A nanobody against an alphaproteobacterial nucleoside triphosphate pyrophosphatase

A glutamate projects from a helix of this nucleoside triphosphate pyrophosphatase from Alphaproteobacteria, offering a carboxylate for hydrogen bonds and a short carbon stem for packing. The binder modelled against it and the surrounding, mostly helical surface is a nanobody. All structures and outcomes here are computed predictions, untested at the bench.

Target sequence: MSFLDKQKKELVLSSSSKNRKLILEKTGVPFEVFTPDICEFPLEKEDPIHMTKRLSFEKGLLAKKKFKKKFIISADTAVFSRKKIINKTRDIAQATLNLKILSGRRHKVYTGITFFTNSGKYYQYVCKSIVKFKLLDDKDIENYINTNEWKDCAGSYSIQGFAESFVELLSGSYSNVVGLPMHKIYNLLKSNKLI

Starting nanobody: EVQLVESGGGVVQPGGSLRLSCAASGFLVSTNAMYWYRQAAGIERELIARIFSSGSIGYVDSVKGRFTISRDNSENTMYLQMNSLRAEDTGLYYCAKVVRDSSDRWQVIWGQGTLVTVSS

In silico complex, binder last:
């Protein structure tokens, strides 16, 4: 990485997600990564749309305090099935539980985006995709658990990896399921002359 | 009704051994994934060993080579043999199982736990 690349960065990604970094890199726009440290638990009775808007805003606000005159993208992704947000985990029993909940059913994936302009104004968007898993037997789940791809992913799966083998149907944006909807991101970057 | 009852905890000196039991009812241990967790004071419950329905066994690094998980199908019981115990192994030990309830919901069922104290 050259010093010139660092000096040209007007964009900050406020996310600890490796997948979001990889998605944003596809745009070719130079950016810095800021890793926000916030509590990512749902509030009492919080629905996924409100949760993703709130958490993406909180992540973006932390970055804004450090990068006062830069554009900031932040996001939060929630997987929702059977009236329940399926939180990320590093625990094997909880991940097994999460995959059993998703097995053989449709679930919704919401990604909330907060975008701060370099003047400090902000805009929010929520993107929804629908994913259907095939029925998962114990061997399917055990094999997937052994990959470790599920750790810290909403819904305990990463669609970019082995878990794509479970997907019978995807409706909406694929990159939204990954964690950063490209069609929204591209429009934001274009409107702000970053592309 | 799915129930798990842990037993076999106690007080031992460092270097000692204990065998924990997890007696199961409402399902067969022979064909179900099951887990051992422990909880030290002030720390969240942590996985230490698991056995998958396939029979595949795994351990966290801190217990590898010292702890052995096994099943006795005739007693419908899972075991945890703990050797070379250390002070940091002190805690409340739980077995766990992911189950589907009568309302078609998945949940984790825990036993009440069995206390292991390793004191010098």

Numbering is sequential along each chain and follows no antibody scheme. The glutamate is target E142, and at the start the nanobody's CDR2 meets it with F52, S53 and S54, while R50 hydrogen-bonds to target N146. Binder Y35 in CDR1 and framework Y37 and L47 cover target D91, I92 and A93. In CDR3, V98 and W106 lie along the target helix from T96 to I101, and D104 forms salt bridges with target R82 and R105. Each design makes one substitution in the working design, the best so far, and is compared with it.

S53D, in CDR2, weakens the modelled interaction. The serine hydrogen-bonds to target D138 and E142, whereas the aspartate variant cannot be placed reliably. A carboxylate cannot donate those bonds and is probably repelled by both acids.

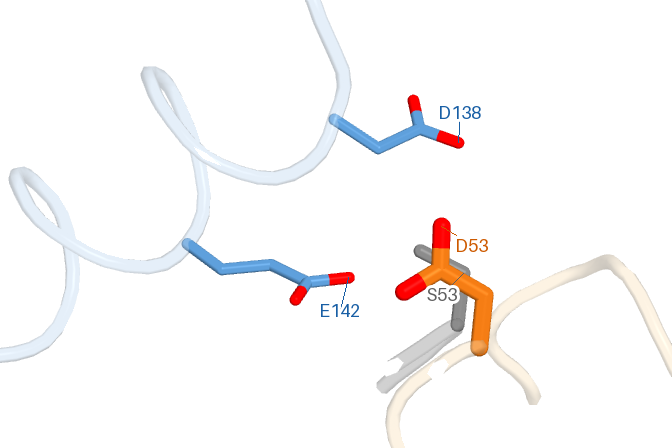
S53D laid onto the earlier pose near target D138 and E142, with the old side chain gray, the new one orange and target residues blue. The close-ups each come from a single predicted structure, whose polar contacts are dashed; the text goes by what most predictions agree on, which may be fewer bonds.

With W106Y in CDR3, the predicted interaction also gets weaker. The tryptophan rests on target L97, K100 and I101 and hydrogen-bonds to the K100 backbone. Tyrosine yields no trustworthy pose, perhaps because its smaller ring covers less of this helix.

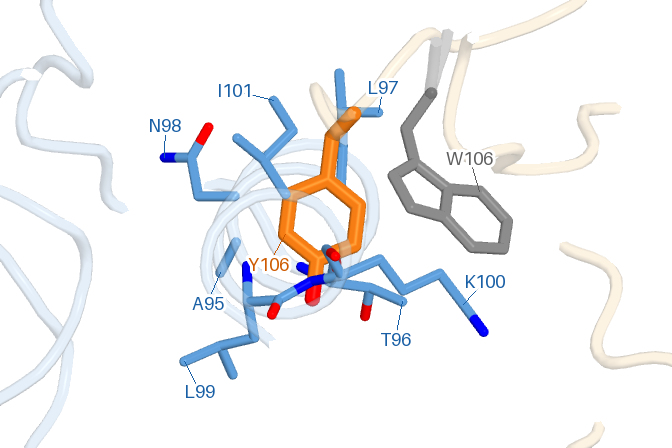
W106Y overlaid on the earlier pose, with target L97, K100 and I101.

F52R gives a weaker modelled interaction. The CDR2 phenylalanine lies against target E142 and I145. An arginine might seem a natural partner for the glutamate, but the complex becomes uncertain, suggesting that a flexible charge is a poor replacement for the ring.

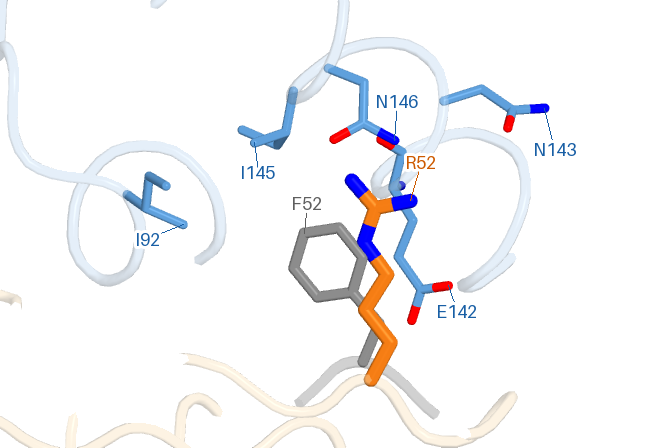
F52R laid onto the earlier pose beside target I92, E142 and I145.

In CDR1, A33Y lowers the predicted strength of the interaction. The alanine only grazes target E142, and with tyrosine the nanobody has no dependable placement. There may be too little room for a ring here.

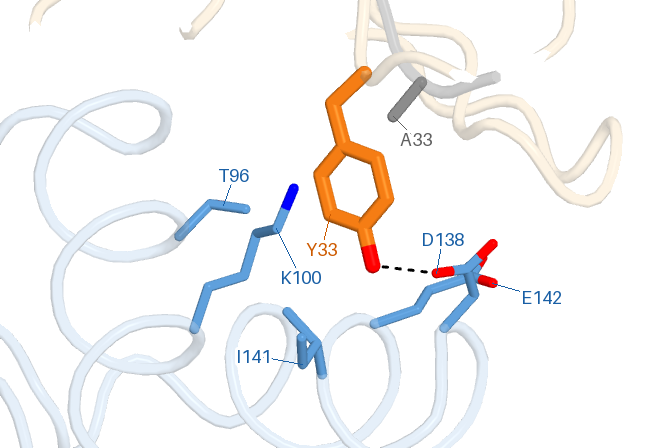
A33Y with target T96, K100, D138 and E142.

The modelled interaction weakens with F52I. Isoleucine keeps the position hydrophobic, yet no convincing arrangement replaces the ring's contact with target E142 and I145. Shape seems to matter as well, since a branched side chain lacks the flat face of phenylalanine.

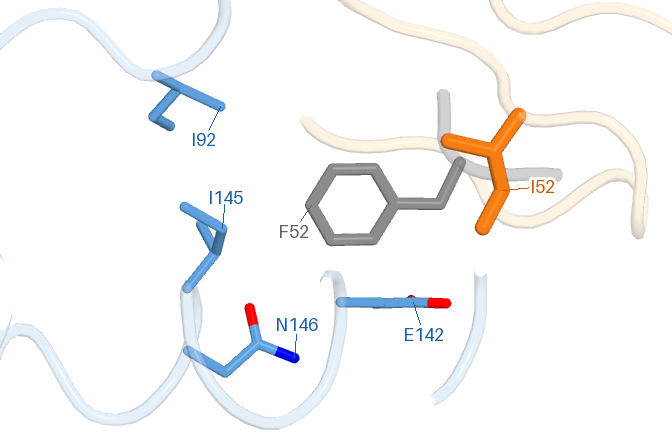
F52I with target I92, E142, I145 and N146.

F52Y also comes out weaker in the model. Tyrosine retains the ring that meets target E142 and I145 and adds only a hydroxyl, but the pose is uncertain. The tip of the ring may have no space or partner for a polar group.

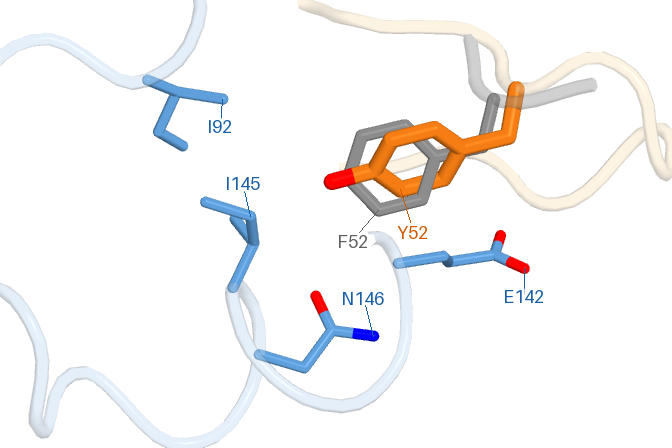
F52Y beside target I92, E142, I145 and N146.

The CDR3 substitution V98Q weakens the predicted interaction. Valine nestles against target T96, L97 and K100, while glutamine leaves the binding geometry unresolved. A longer, polar side chain probably suits this largely aliphatic patch less well.

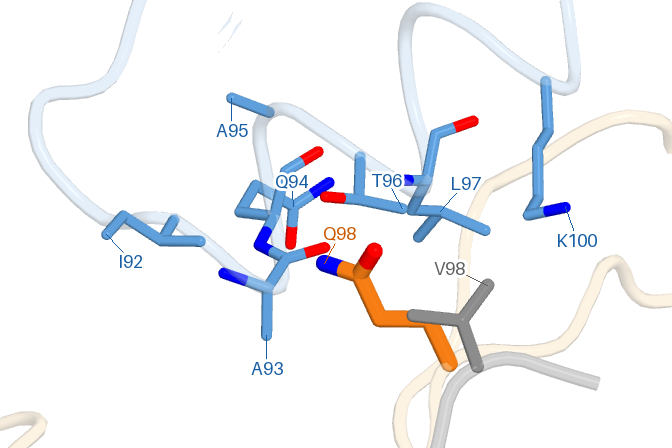
V98Q overlaid on the earlier pose near target T96, L97 and K100.

V98I likewise makes the modelled interaction weaker. Isoleucine is just a methylene larger than the valine seated on target T96, L97 and K100, yet no reliable pose emerges, which suggests a tight fit. The starting nanobody is still the working design.

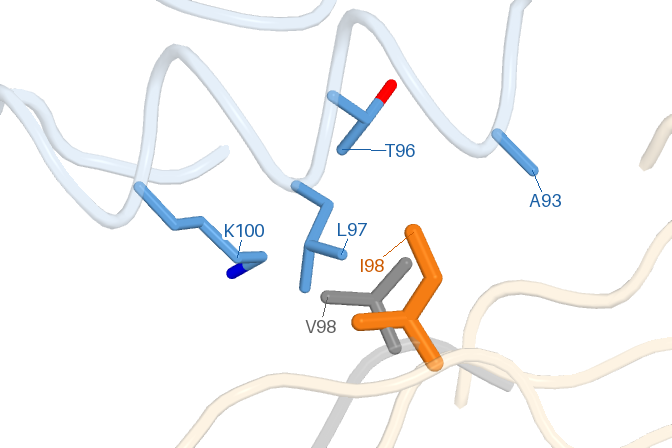
V98I with target A93, T96, L97 and K100.

Y35F, in CDR1, strengthens the modelled interaction and is carried forward. Both rings lie against target I92 and A93, and the tyrosine's hydrogen bond to target T96 disappears. That bond may not repay the cost of taking the hydroxyl out of water.

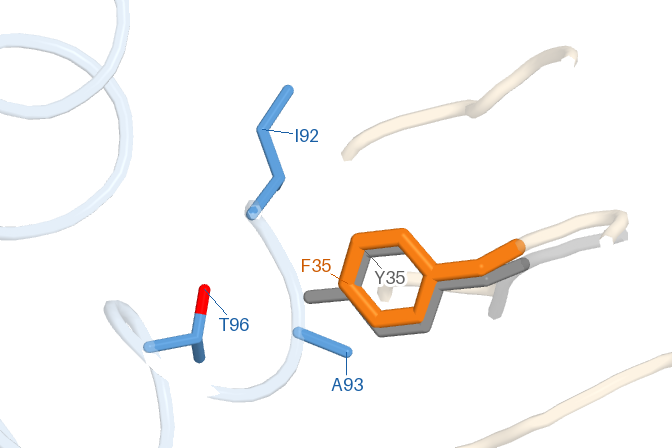
Y35F with target I92, A93 and T96.

On this new working design, V98P makes the predicted interaction much weaker. The valine now touches target A93 as well as T96, L97 and K100, but the proline variant cannot be positioned with confidence. Proline restricts the backbone and removes its amide hydrogen, so it may distort the base of CDR3 as well as disturb the packing.

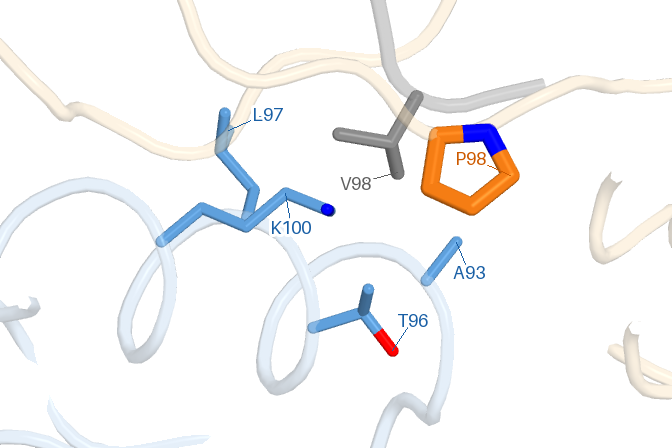
V98P laid onto the earlier pose beside target A93, T96, L97 and K100.

W106Y, now alongside binder F35, weakens the modelled interaction sharply. The tryptophan still covers target L97, K100 and I101 and bonds to the K100 backbone, and tyrosine again gives no credible pose. The gain in CDR1 does not appear to make the indole dispensable.

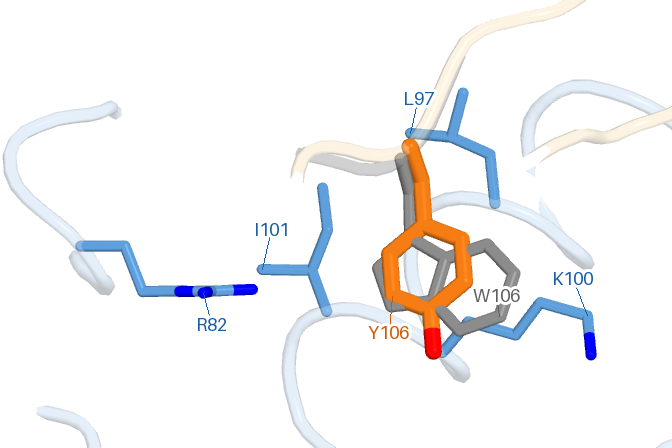
W106Y with target R82, L97, K100 and I101.

With D104G in CDR3, the predicted interaction gets stronger, and the substitution joins the working design. Despite its salt bridges at the start, the aspartate only brushes target R82 and R105 once binder F35 is present. Glycine keeps a faint contact with R82, and binder W106 loses its hydrogen bond to the target K100 backbone. These contacts do not explain the gain, though glycine may let the loop turn with less strain.

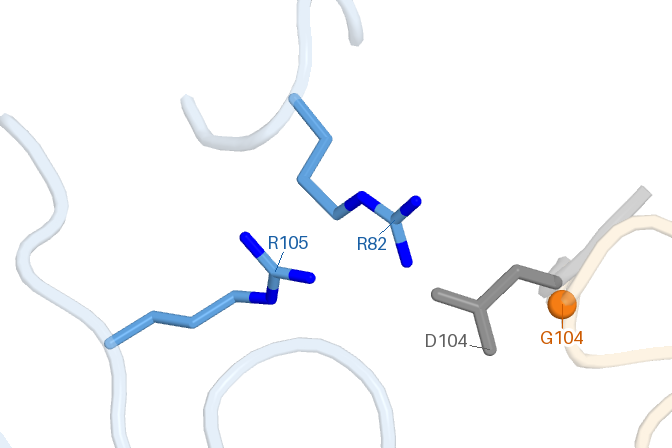
D104G near target R82 and R105.

Repeating V98I in this background weakens the modelled interaction. Isoleucine keeps the contacts with target T96, L97 and K100 but loses A93. Binder F35 leaves target I92, and binder Y37 loses its bond to the A93 backbone. In exchange, binder F52 reaches I92, and binder S54 and W106 gain hydrogen bonds to target E142 and the K100 backbone, respectively. The extra bulk seems to shift the interface at a net cost.

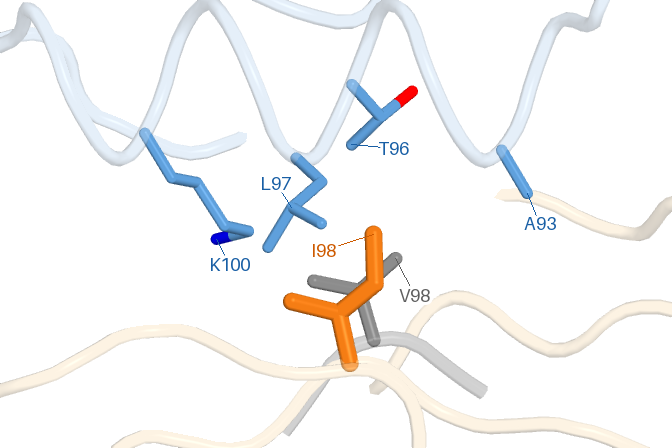
V98I beside target A93, T96, L97 and K100.

The reversion F35Y leaves the predicted interaction weaker, so phenylalanine stays. The hydrogen bond to target T96 returns, with the same packing against I92 and A93. Comparisons in both directions now favor the ring without its hydroxyl.

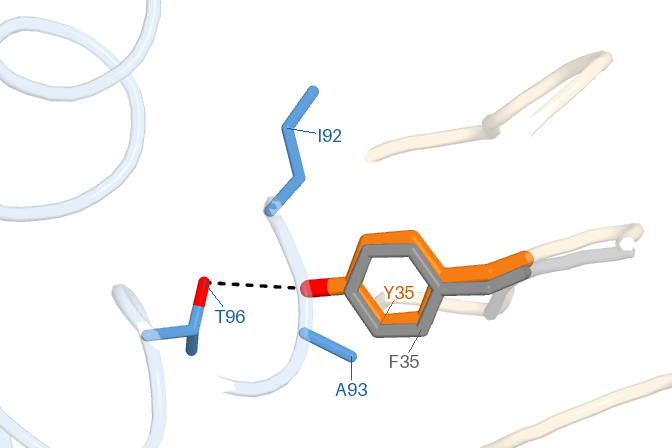
F35Y with target I92, A93 and T96.

When W106Y is made with binder F35 and G104 in place, the modelled interaction is far weaker. Tyrosine touches target L97, K100 and I101, as tryptophan does. Binder S54 gains a hydrogen bond to target E142, and binder R100 moves away from the like charge of target R105. Both changes look helpful, so the contacts do not account for the drop; the broader surface of the indole may be what counts.

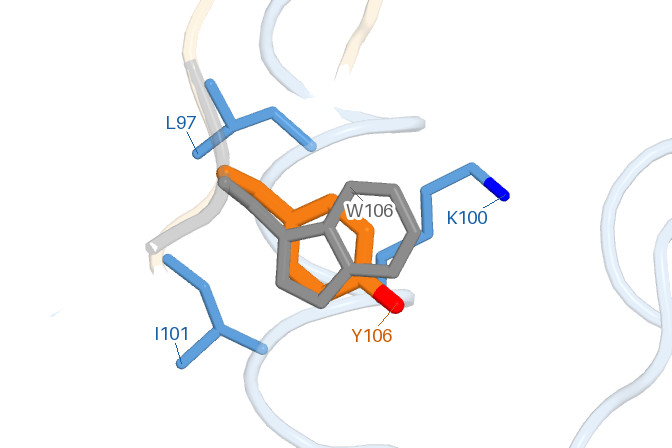
W106Y against target L97, K100 and I101.

A33V produces a weaker predicted interaction. The alanine's glancing contact with target E142 gives way to an equally light one with T96. Nearby, binder F52 comes off target I145, and binder S53 loses its side-chain and backbone bonds to E142, although binder S56 gains a bond there. Even modest bulk at this position appears to displace CDR2.

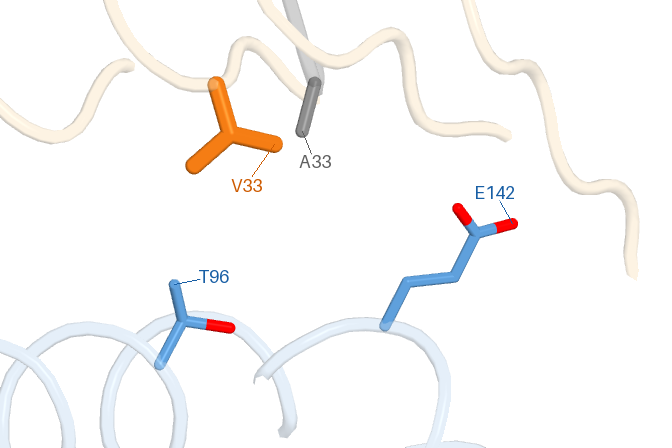
A33V with target T96 and E142.

V108L, in CDR3, makes the modelled interaction stronger and is kept. Valine merely skims target A93 and L97, whereas leucine packs against A93, plausibly thanks to its longer reach. Binder F52 picks up target I92, and the G104 backbone hydrogen-bonds to target R82. Meanwhile binder F35 loses I92, V98 loses A93, and Y37 loses its bond to the A93 backbone, so the gain may reflect a wider resettling.

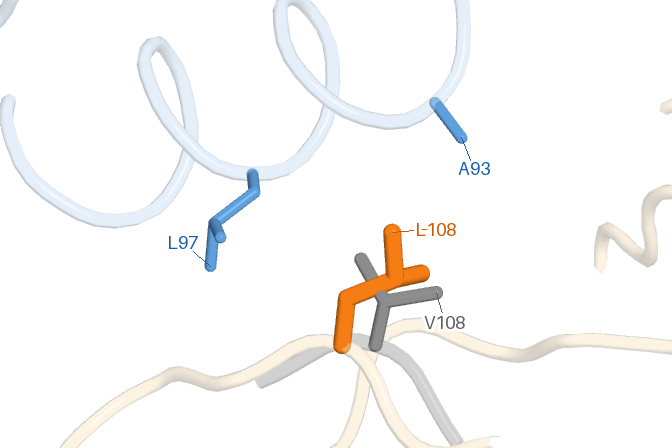
V108L with target A93 and L97.

The predicted interaction becomes much weaker with F52N. Phenylalanine here spans target I92, E142 and I145, and the asparagine variant has no well-defined placement. A small polar amide probably cannot bridge these isoleucines as the ring does.

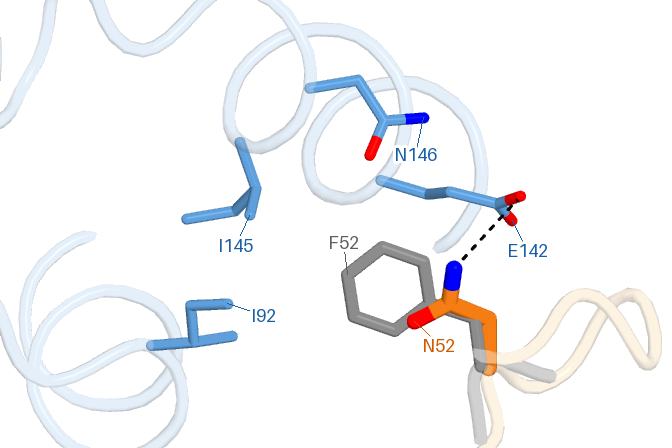
F52N beside target I92, E142, I145 and N146.

The best design overall carries Y35F, D104G and V108L. Its modelled interaction is much stronger than that of the starting nanobody, and its interface is predicted with moderate confidence.

Final nanobody: EVQLVESGGGVVQPGGSLRLSCAASGFLVSTNAMFWYRQAAGIERELIARIFSSGSIGYVDSVKGRFTISRDNSENTMYLQMNSLRAEDTGLYYCAKVVRDSSGRWQLIWGQGTLVTVSS

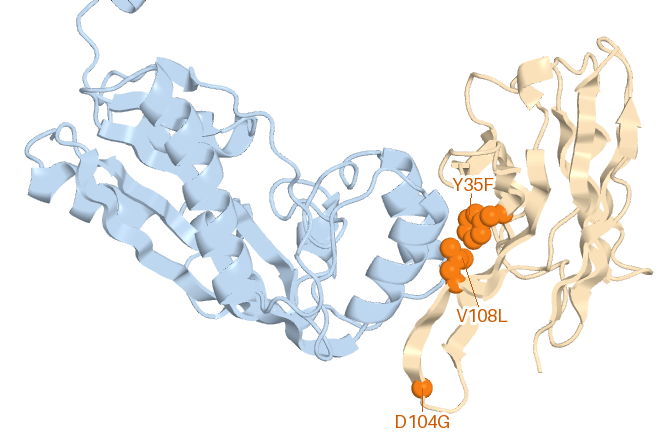
The whole final complex, with the target pale blue, the binder pale orange and the side chains that differ from the start as orange spheres.

For this target, the predictions favor closely fitted nonpolar side chains along the helix from I92 to I101. On the binder, that means phenylalanine at 35 and leucine at 108 against target A93, valine at 98 against T96, L97 and K100, and tryptophan at 106 over K100 and I101. Phenylalanine at binder 52 links target I92 to E142 and I145 and outranks every replacement tried. Binder 53 is better as a serine bonding to E142 than as an acid, 33 does best as a small alanine, and 104 favors glycine, whose backbone meets target R82. Binder Y37 bonds to target D91, L47 lies on I92 and R50 bonds to N146, though none of these is varied.

The predictions argue against negative charge facing target D138 and E142, extra bulk at binder 33, a longer side chain or proline at 98, a smaller ring at 106, and a hydroxyl on the ring at 35 or 52. On this surface, the size and shape of a side chain often seem to matter more than an added hydrogen bond.